The target is a helix-turn-helix domain-containing protein from Desulfovibrionaceae.

Target sequence: NMRAGTVKQCLFGSALVNIRESLQISQYQLAKRTGIAEEYLNKLENSKREPKARMIIRLGRGLGVSPGDLLNEMDRLMRLEEDE

Starting nanobody: EVQLVESGGGVVQPGGSLRLSCAASGFKFDNRILYWYRQAAGIERELIARITRFGRTKYVDSVKGRFTISRDNSENTMYLQMNSLRAEDTGLYYCAAPGWAPGGSGSAYYWGQGTLVTVSS

The predicted pose of the binder on its target:
Amino acid sequence: NMRAGTVKQCLFGSALVNIRESLQISQYQLAKRTGIAEEYLNKLENSKREPKARMIIRLGRGLGVSPGDLLNEMDRLMRLEEDE
Amino acid sequence: EVQLVESGGGVVQPGGSLRLSCAASGFKFDNRILYWYRQAAGIERELIARITRFGRTKYVDSVKGRFTISRDNSENTMYLQMNSLRAEDTGLYYCAAPGWAPGGSGSAYYWGQGTLVTVSS
């Protein structure tokens, strides 16, 4: 897509936030559980980075959910943004 | 804890205007799609408007052109500007934000308590 800068095209960050907050897990706690720097988690949640598959697996394990839950939530949010 | 608090409801004559507010806390507001629903007596809650995290809006046909949803991420607040109000707009107005639950349910939501809008002469 041509729009750069302020328009975020990746909804993984939104899915990560939705799941993490619903489970009442802080960014700090998730960072501690996964070994991922809190600064990097913040970049993921603000859609400044796109995770590779291995990172999605690590995040799922740290949250206590399947990596598929993260992807399913991302897919749900994408449909809400695209179809409406 | 997640909180959504609606305000701005009241009694107004047909053709009038009201501006509803939804103050949010306890979740990352700027990364979340947000919704307004309404519920008339004896009827299921009806989605009337939504605004994505990128600011794109959608409305049901019955309010399109009369209602405007907006958000102010710096104040963690969503708004609904309601113009040209009609008797059929009477109801309890709720803001909602999606939550998440295991098992992939897309219907998990955080809800406010609602603010009452009454349109009568």

All structures and binding effects here are computed rather than measured, so they may be mistaken.

## Design 1: position 28

The binder's Lys28 rests against target Val17 and hydrogen-bonds to Asn46 and, through its backbone, Glu21. After mutating lysine 28 to threonine, how well does the nanobody bind? Probably about as well as before. Threonine trades the Asn46 bond for another to Glu21, perhaps an even exchange. The starting design remains the incumbent, the best so far and the base for further mutations.

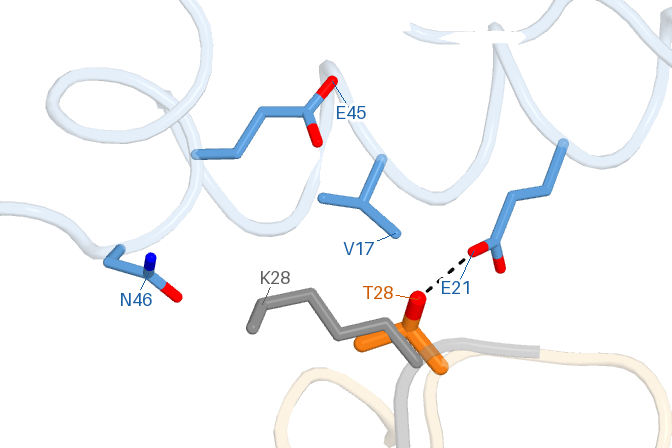
Lysine 28 (gray) to threonine (orange), with target Val17, Glu21, Glu45 and Asn46 in blue. Each close-up shows one of several predicted models, with close polar atoms joined by dashes; a bond that most other predictions lack is treated as absent in the text.

## Design 2: positions 54 and 100

Binder Phe54 touches target Leu11 and Glu81, while Trp100 nestles among target Ile19, Ser22, Leu23, Val65, Asp69 and Glu73. What follows from changing phenylalanine 54 to histidine and tryptophan 100 to tyrosine? Predicted binding weakens. The complex cannot be modelled reliably. Smaller, more polar rings may cover these surfaces poorly, but neither mutation can be singled out.

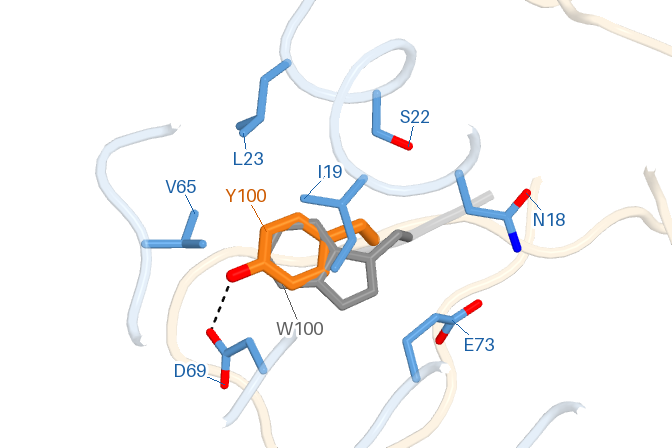
Tryptophan 100 to tyrosine, with target Ile19, Ser22, Leu23 and Val65.

## Design 3: positions 28 and 50

This design changes lysine 28 to asparagine, beside target Val17, Glu21 and Asn46, and arginine 50 to glutamate, where the arginine grazes target Leu80 and Glu84. Does binding drop? Yes, it is predicted to. The binder's placement is uncertain, though a new negative charge near Glu84 could be unwelcome.

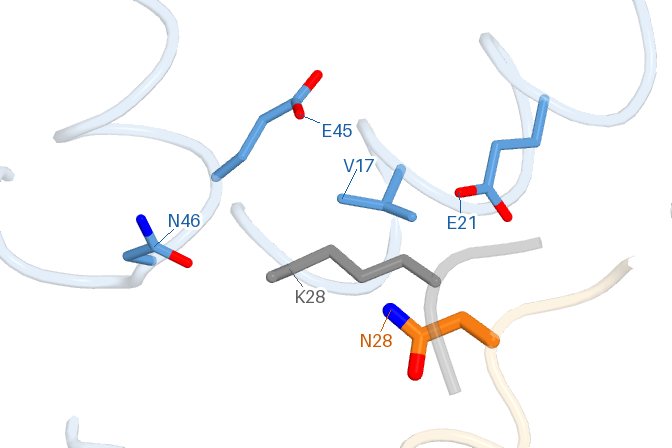
Lysine 28 to asparagine, with target Val17, Glu21 and Asn46.

## Design 4: positions 28 and 100

Binder Lys28 lies against target Val17, and Trp100 against the patch around target Ile19. How well does the nanobody bind after changing lysine 28 to serine and tryptophan 100 to tyrosine? Probably less well. No dependable structure emerges. Tyr100 has now featured in two setbacks, which casts suspicion on it without isolating it.

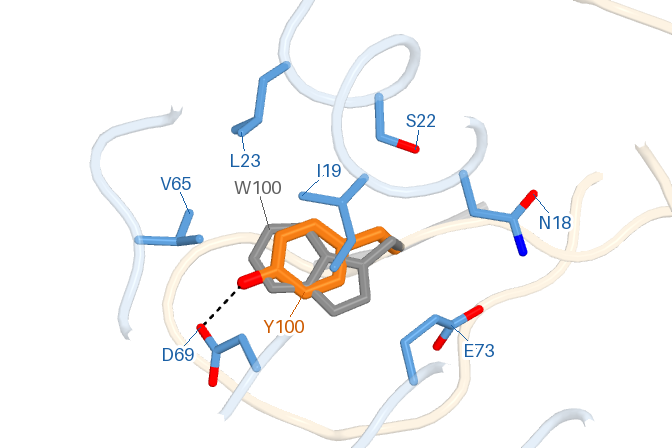
Tryptophan 100 to tyrosine, with target Ile19, Leu23, Asp69 and Glu73.

## Design 5: position 106

Gly106, in the binder's CDR3 loop, has no lasting contact with the target. What does glycine 106 to serine do to binding? Essentially nothing, by prediction. Serine only brushes target Arg76, probably too lightly to matter, and the incumbent stays.

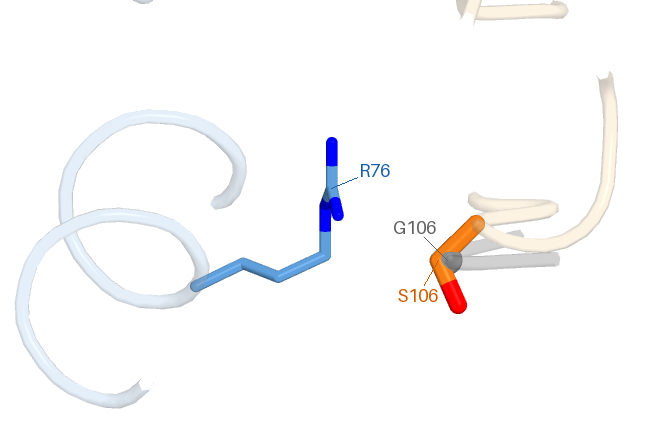
Glycine 106 to serine, with target Arg76.

## Design 6: position 53

In the binder's CDR2 loop, Arg53 leans on target Leu11 and hydrogen-bonds to Ser14 and, through its backbone, Glu81. Does arginine 53 to lysine lower binding? No, predicted binding holds steady. Lysine keeps both bonds and adds one to target Ser47, but leaves Leu11. Binder Asn31 and Phe54 also gain hydrogen bonds. Gains and losses may cancel, and lysine is not kept.

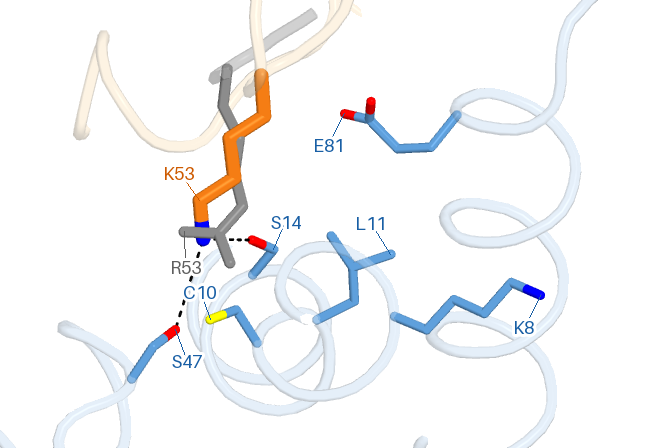
Arginine 53 to lysine, with target Leu11, Ser14, Ser47 and Glu81.

## Design 7: position 98

The binder's Pro98, in CDR3, just reaches target Arg76. How does the nanobody bind after proline 98 to serine? Probably better, and this becomes the incumbent.

Serine itself only skims target Asn18. Elsewhere, binder Asn31 bonds to target Ser14, and binder Ile33 and Thr52 settle against target Leu77 and Leu80 respectively, while binder Arg32, Arg53 and Trp100 lose some packing. Removing the rigid proline may let the loops seat differently.

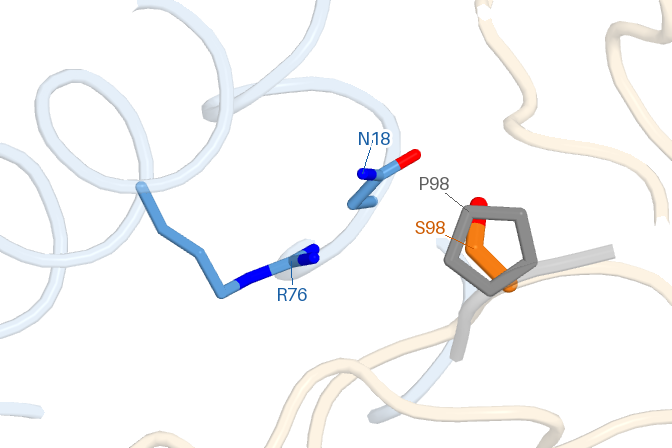
Proline 98 to serine, with target Asn18 and Arg76.

## Design 8: positions 32 and 100

In the binder's CDR1 loop, Arg32 hydrogen-bonds to target Asn18 and forms a salt bridge with Glu21. Binder Trp100 still covers target Ile19 and Val65. What is the effect of arginine 32 to histidine with tryptophan 100 to arginine? Predicted binding becomes much weaker. There is no trustworthy pose, but the pair plausibly sacrifices a salt bridge while putting charge against hydrophobic residues.

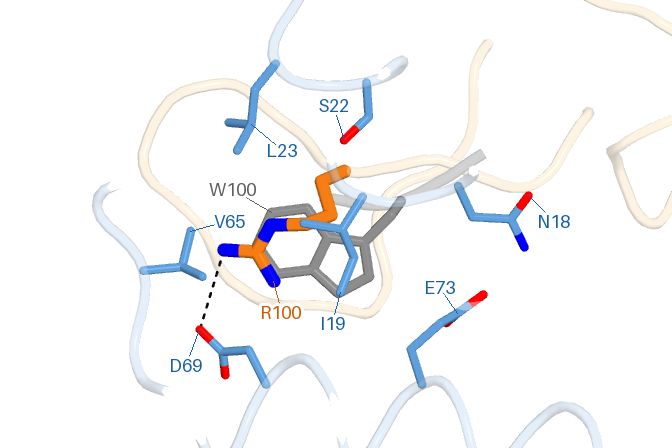
Tryptophan 100 to arginine, with target Ile19, Val65, Asp69 and Glu73.

## Design 9: positions 52 and 100

Binder Thr52 touches target Leu80 and hydrogen-bonds to Glu81. Take threonine 52 to glutamate, plus tryptophan 100 to lysine at the target's Ile19 patch: does binding drop? Yes, the prediction falls sharply. The arrangement is unresolved. Glutamate may repel Glu81, and lysine probably cannot replace a broad ring, even with acidic target residues nearby.

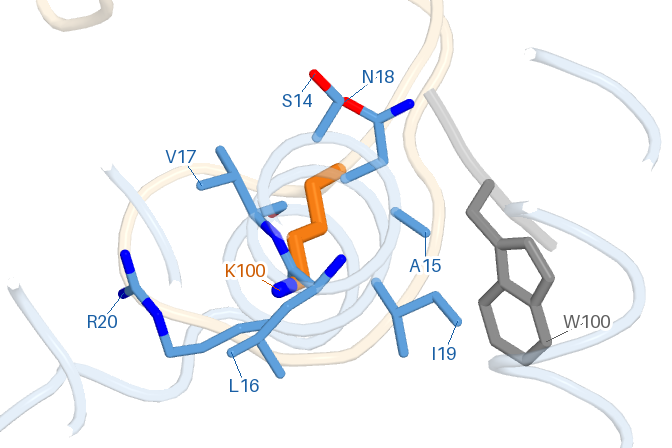
Tryptophan 100 to lysine, overlaid on the incumbent's pose, with target Ala15, Asn18 and Ile19.

## Design 10: positions 33 and 56

Binder Ile33 contacts target Leu77 and Leu80, while Arg56 bonds to the backbone of target Glu81 and pairs with Glu84. After isoleucine 33 to glutamine and arginine 56 to threonine, how good is binding? Probably poorer than the incumbent's. Gln33 retains only Leu80, and Thr56 bonds to Glu81 but has no salt bridge. Binder Arg53 also loses its backbone bond to Glu81. Any of these losses could contribute.

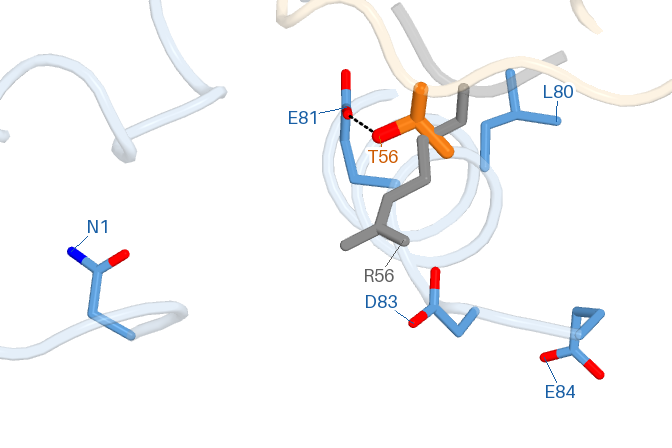
Arginine 56 to threonine, with target Leu80, Glu81, Asp83 and Glu84.

## Design 11: positions 54 and 110

Binder Phe54 sits against target Leu11 and Glu81, whereas Tyr110 hardly meets target Glu21 and Ser22. What comes of phenylalanine 54 to arginine and tyrosine 110 to asparagine? Binding is expected to weaken. Arg54 merely grazes target Val7 and Glu81, Asn110 makes no stable contact, and neighbouring interactions reshuffle. Losing the ring against Leu11 is a plausible cause, though it is not tested alone.

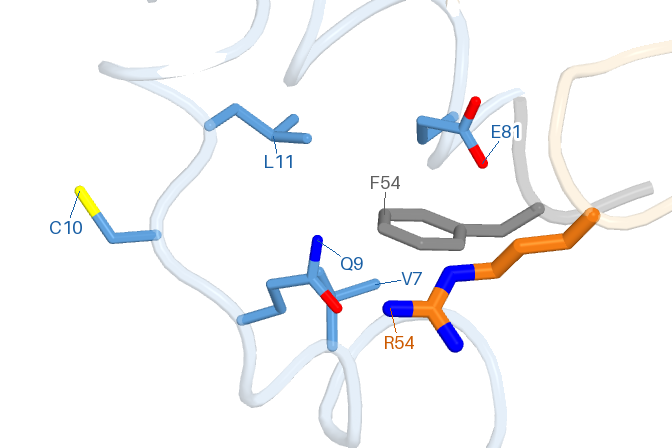
Phenylalanine 54 to arginine, with target Val7, Leu11 and Glu81.

## Design 12: position 32

Here the only mutation is arginine 32 to tyrosine, replacing the binder's partner for target Asn18 and Glu21. Does binding fall? Yes, steeply, according to the prediction. The binder cannot be placed with confidence. Since both tyrosine and histidine here accompany large declines, the positive charge facing Glu21 looks important.

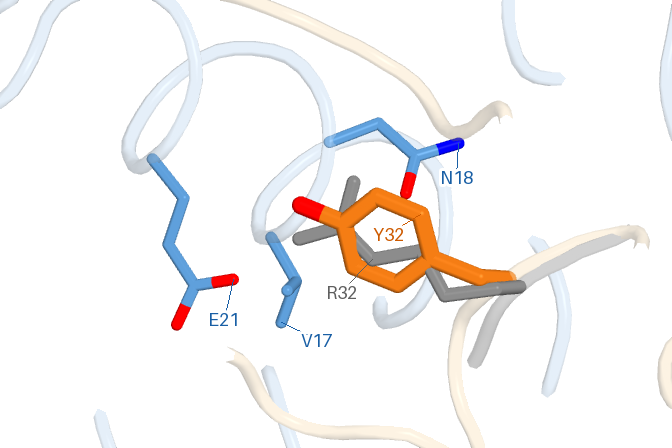
Arginine 32 to tyrosine, overlaid on the incumbent's pose, with target Val17, Asn18 and Glu21.

## Design 13: position 53

The incumbent's Arg53 bonds to target Ser14 and Glu81 but no longer lies against Leu11. How well does it bind after arginine 53 to valine? Probably better, and valine is carried forward. It gives up Ser14, keeps the backbone bond to Glu81 and restores contact with Leu11. Given lysine's neutral result, compact hydrophobic packing may suit this spot better than extra polar bonds.

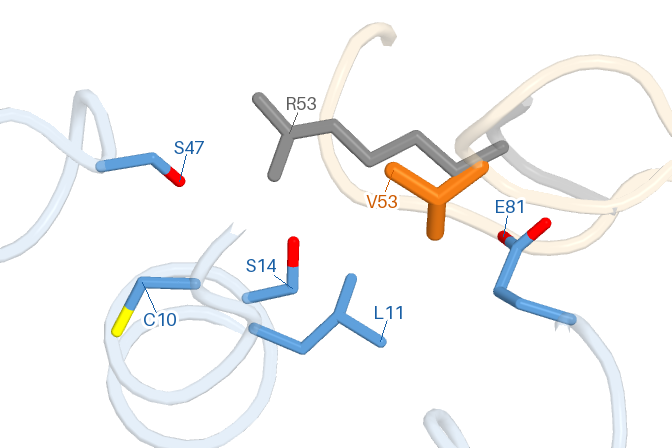
Arginine 53 to valine, with target Leu11, Ser14 and Glu81.

## Design 14: positions 31 and 33

Binder Asn31 contacts target Ser14, Val17 and the backbone of Glu45, while Ile33 spans target Leu77 and Leu80. What happens with asparagine 31 to histidine and isoleucine 33 to valine? Predicted binding strengthens, giving a new incumbent.

His31 keeps a hydrogen bond to Ser14 and spreads across target Gln9, Ser14 and Val17, while Val33 holds only Leu80. Binder Lys28 swaps its bond to target Asn46 for a salt bridge with Glu45, though it nears the like-charged Arg20. Histidine's wider coverage may help, but the mutations' effects cannot be separated.

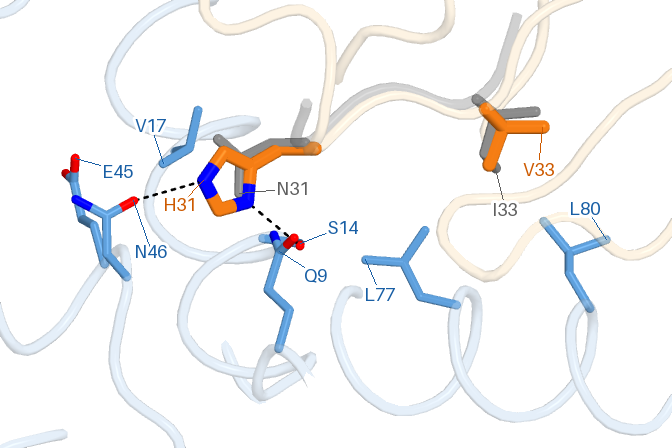
Asparagine 31 to histidine and isoleucine 33 to valine, with target Gln9, Ser14, Val17, Leu77 and Leu80.

## Design 15: positions 53 and 55

Binder Val53 meets target Leu11, and Gly55 lightly touches target Glu81. Do valine 53 to isoleucine and glycine 55 to proline reduce binding? No, it is computed to stay about level. Ile53 contacts target Leu77 instead of Leu11, and Pro55 has no persistent partner. One hydrophobic contact seems to replace another, and the incumbent stands.

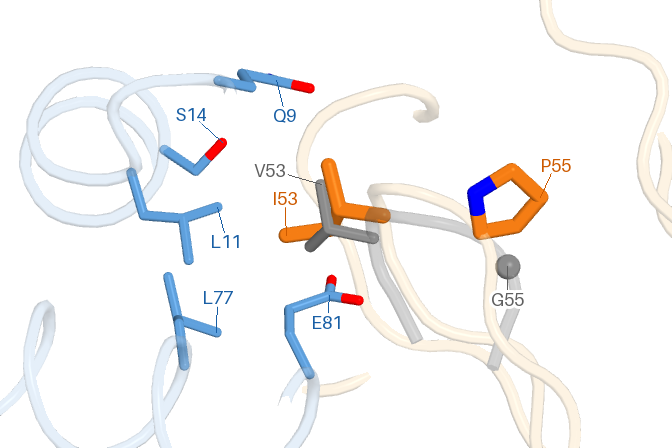
Valine 53 to isoleucine and glycine 55 to proline, with target Leu11, Leu77 and Glu81.

## Design 16: positions 98 and 110

Binder Ser98 skims target Asn18 and Arg76, as Tyr110 does target Glu21 and Ser22. After serine 98 to glycine and tyrosine 110 to lysine, how well does the nanobody bind? Probably better, so both are kept.

Neither new residue steadily engages the target. However, binder Tyr109 now lies against Glu21 and Ser22, and Trp100 gains packing with Ser22, while binder Gly106 loses a backbone bond to Arg76. The benefit may come indirectly, through a rearranged CDR3.

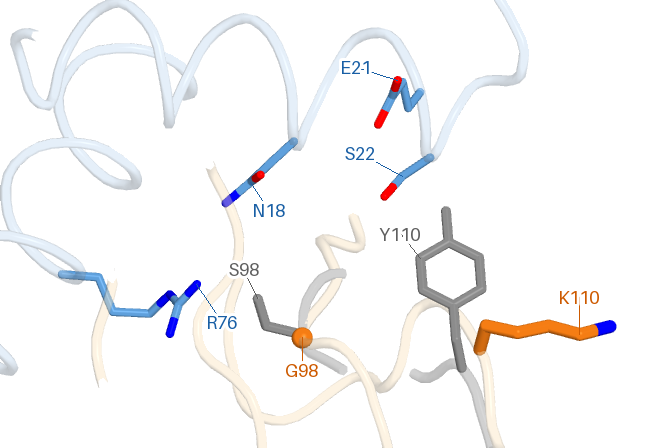
Serine 98 to glycine and tyrosine 110 to lysine, with target Asn18, Glu21, Ser22 and Arg76.

## What the predictions favor

Design 16 is the best overall, with far better predicted binding than the start and a confidently modelled interface. It carries His31, Val33, Val53, Gly98 and Lys110.

Final sequence: EVQLVESGGGVVQPGGSLRLSCAASGFKFDHRVLYWYRQAAGIERELIARITVFGRTKYVDSVKGRFTISRDNSENTMYLQMNSLRAEDTGLYYCAAGGWAPGGSGSAYKWGQGTLVTVSS

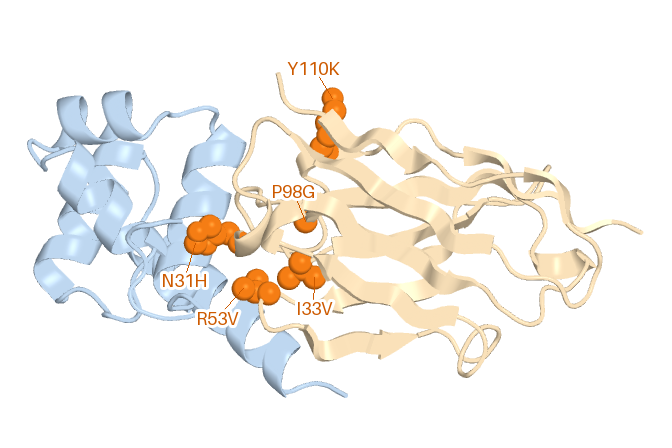
The final complex, with the target pale blue, the binder pale orange and side chains that differ from the start as orange spheres.

The predictions favor arginine at binder position 32, paired with target Glu21, and tryptophan at 100, covering target Ile19, Leu23 and Val65. The evidence for Arg32 is more direct, since Trp100 is only ever replaced alongside another residue.

Around target Leu11, Leu80 and Glu81, they favor hydrophobic side chains at binder positions 33, 53 and 54, with Thr52 supplying a hydrogen bond. Positive charge suits the acidic stretch beyond, where binder Arg56 and Lys58 pair with target Glu84 and Asp83. The best design also sets His31 against target Ser14 and Val17, and has a small, flexible residue at binder position 98, which may help Tyr109 reach the target.

The changes to avoid, as far as these mostly paired mutations show, are removing the charge at 32 or 56, putting smaller rings or charged residues at 54 or 100, and adding glutamate at 50 or 52, close to the target's acidic end.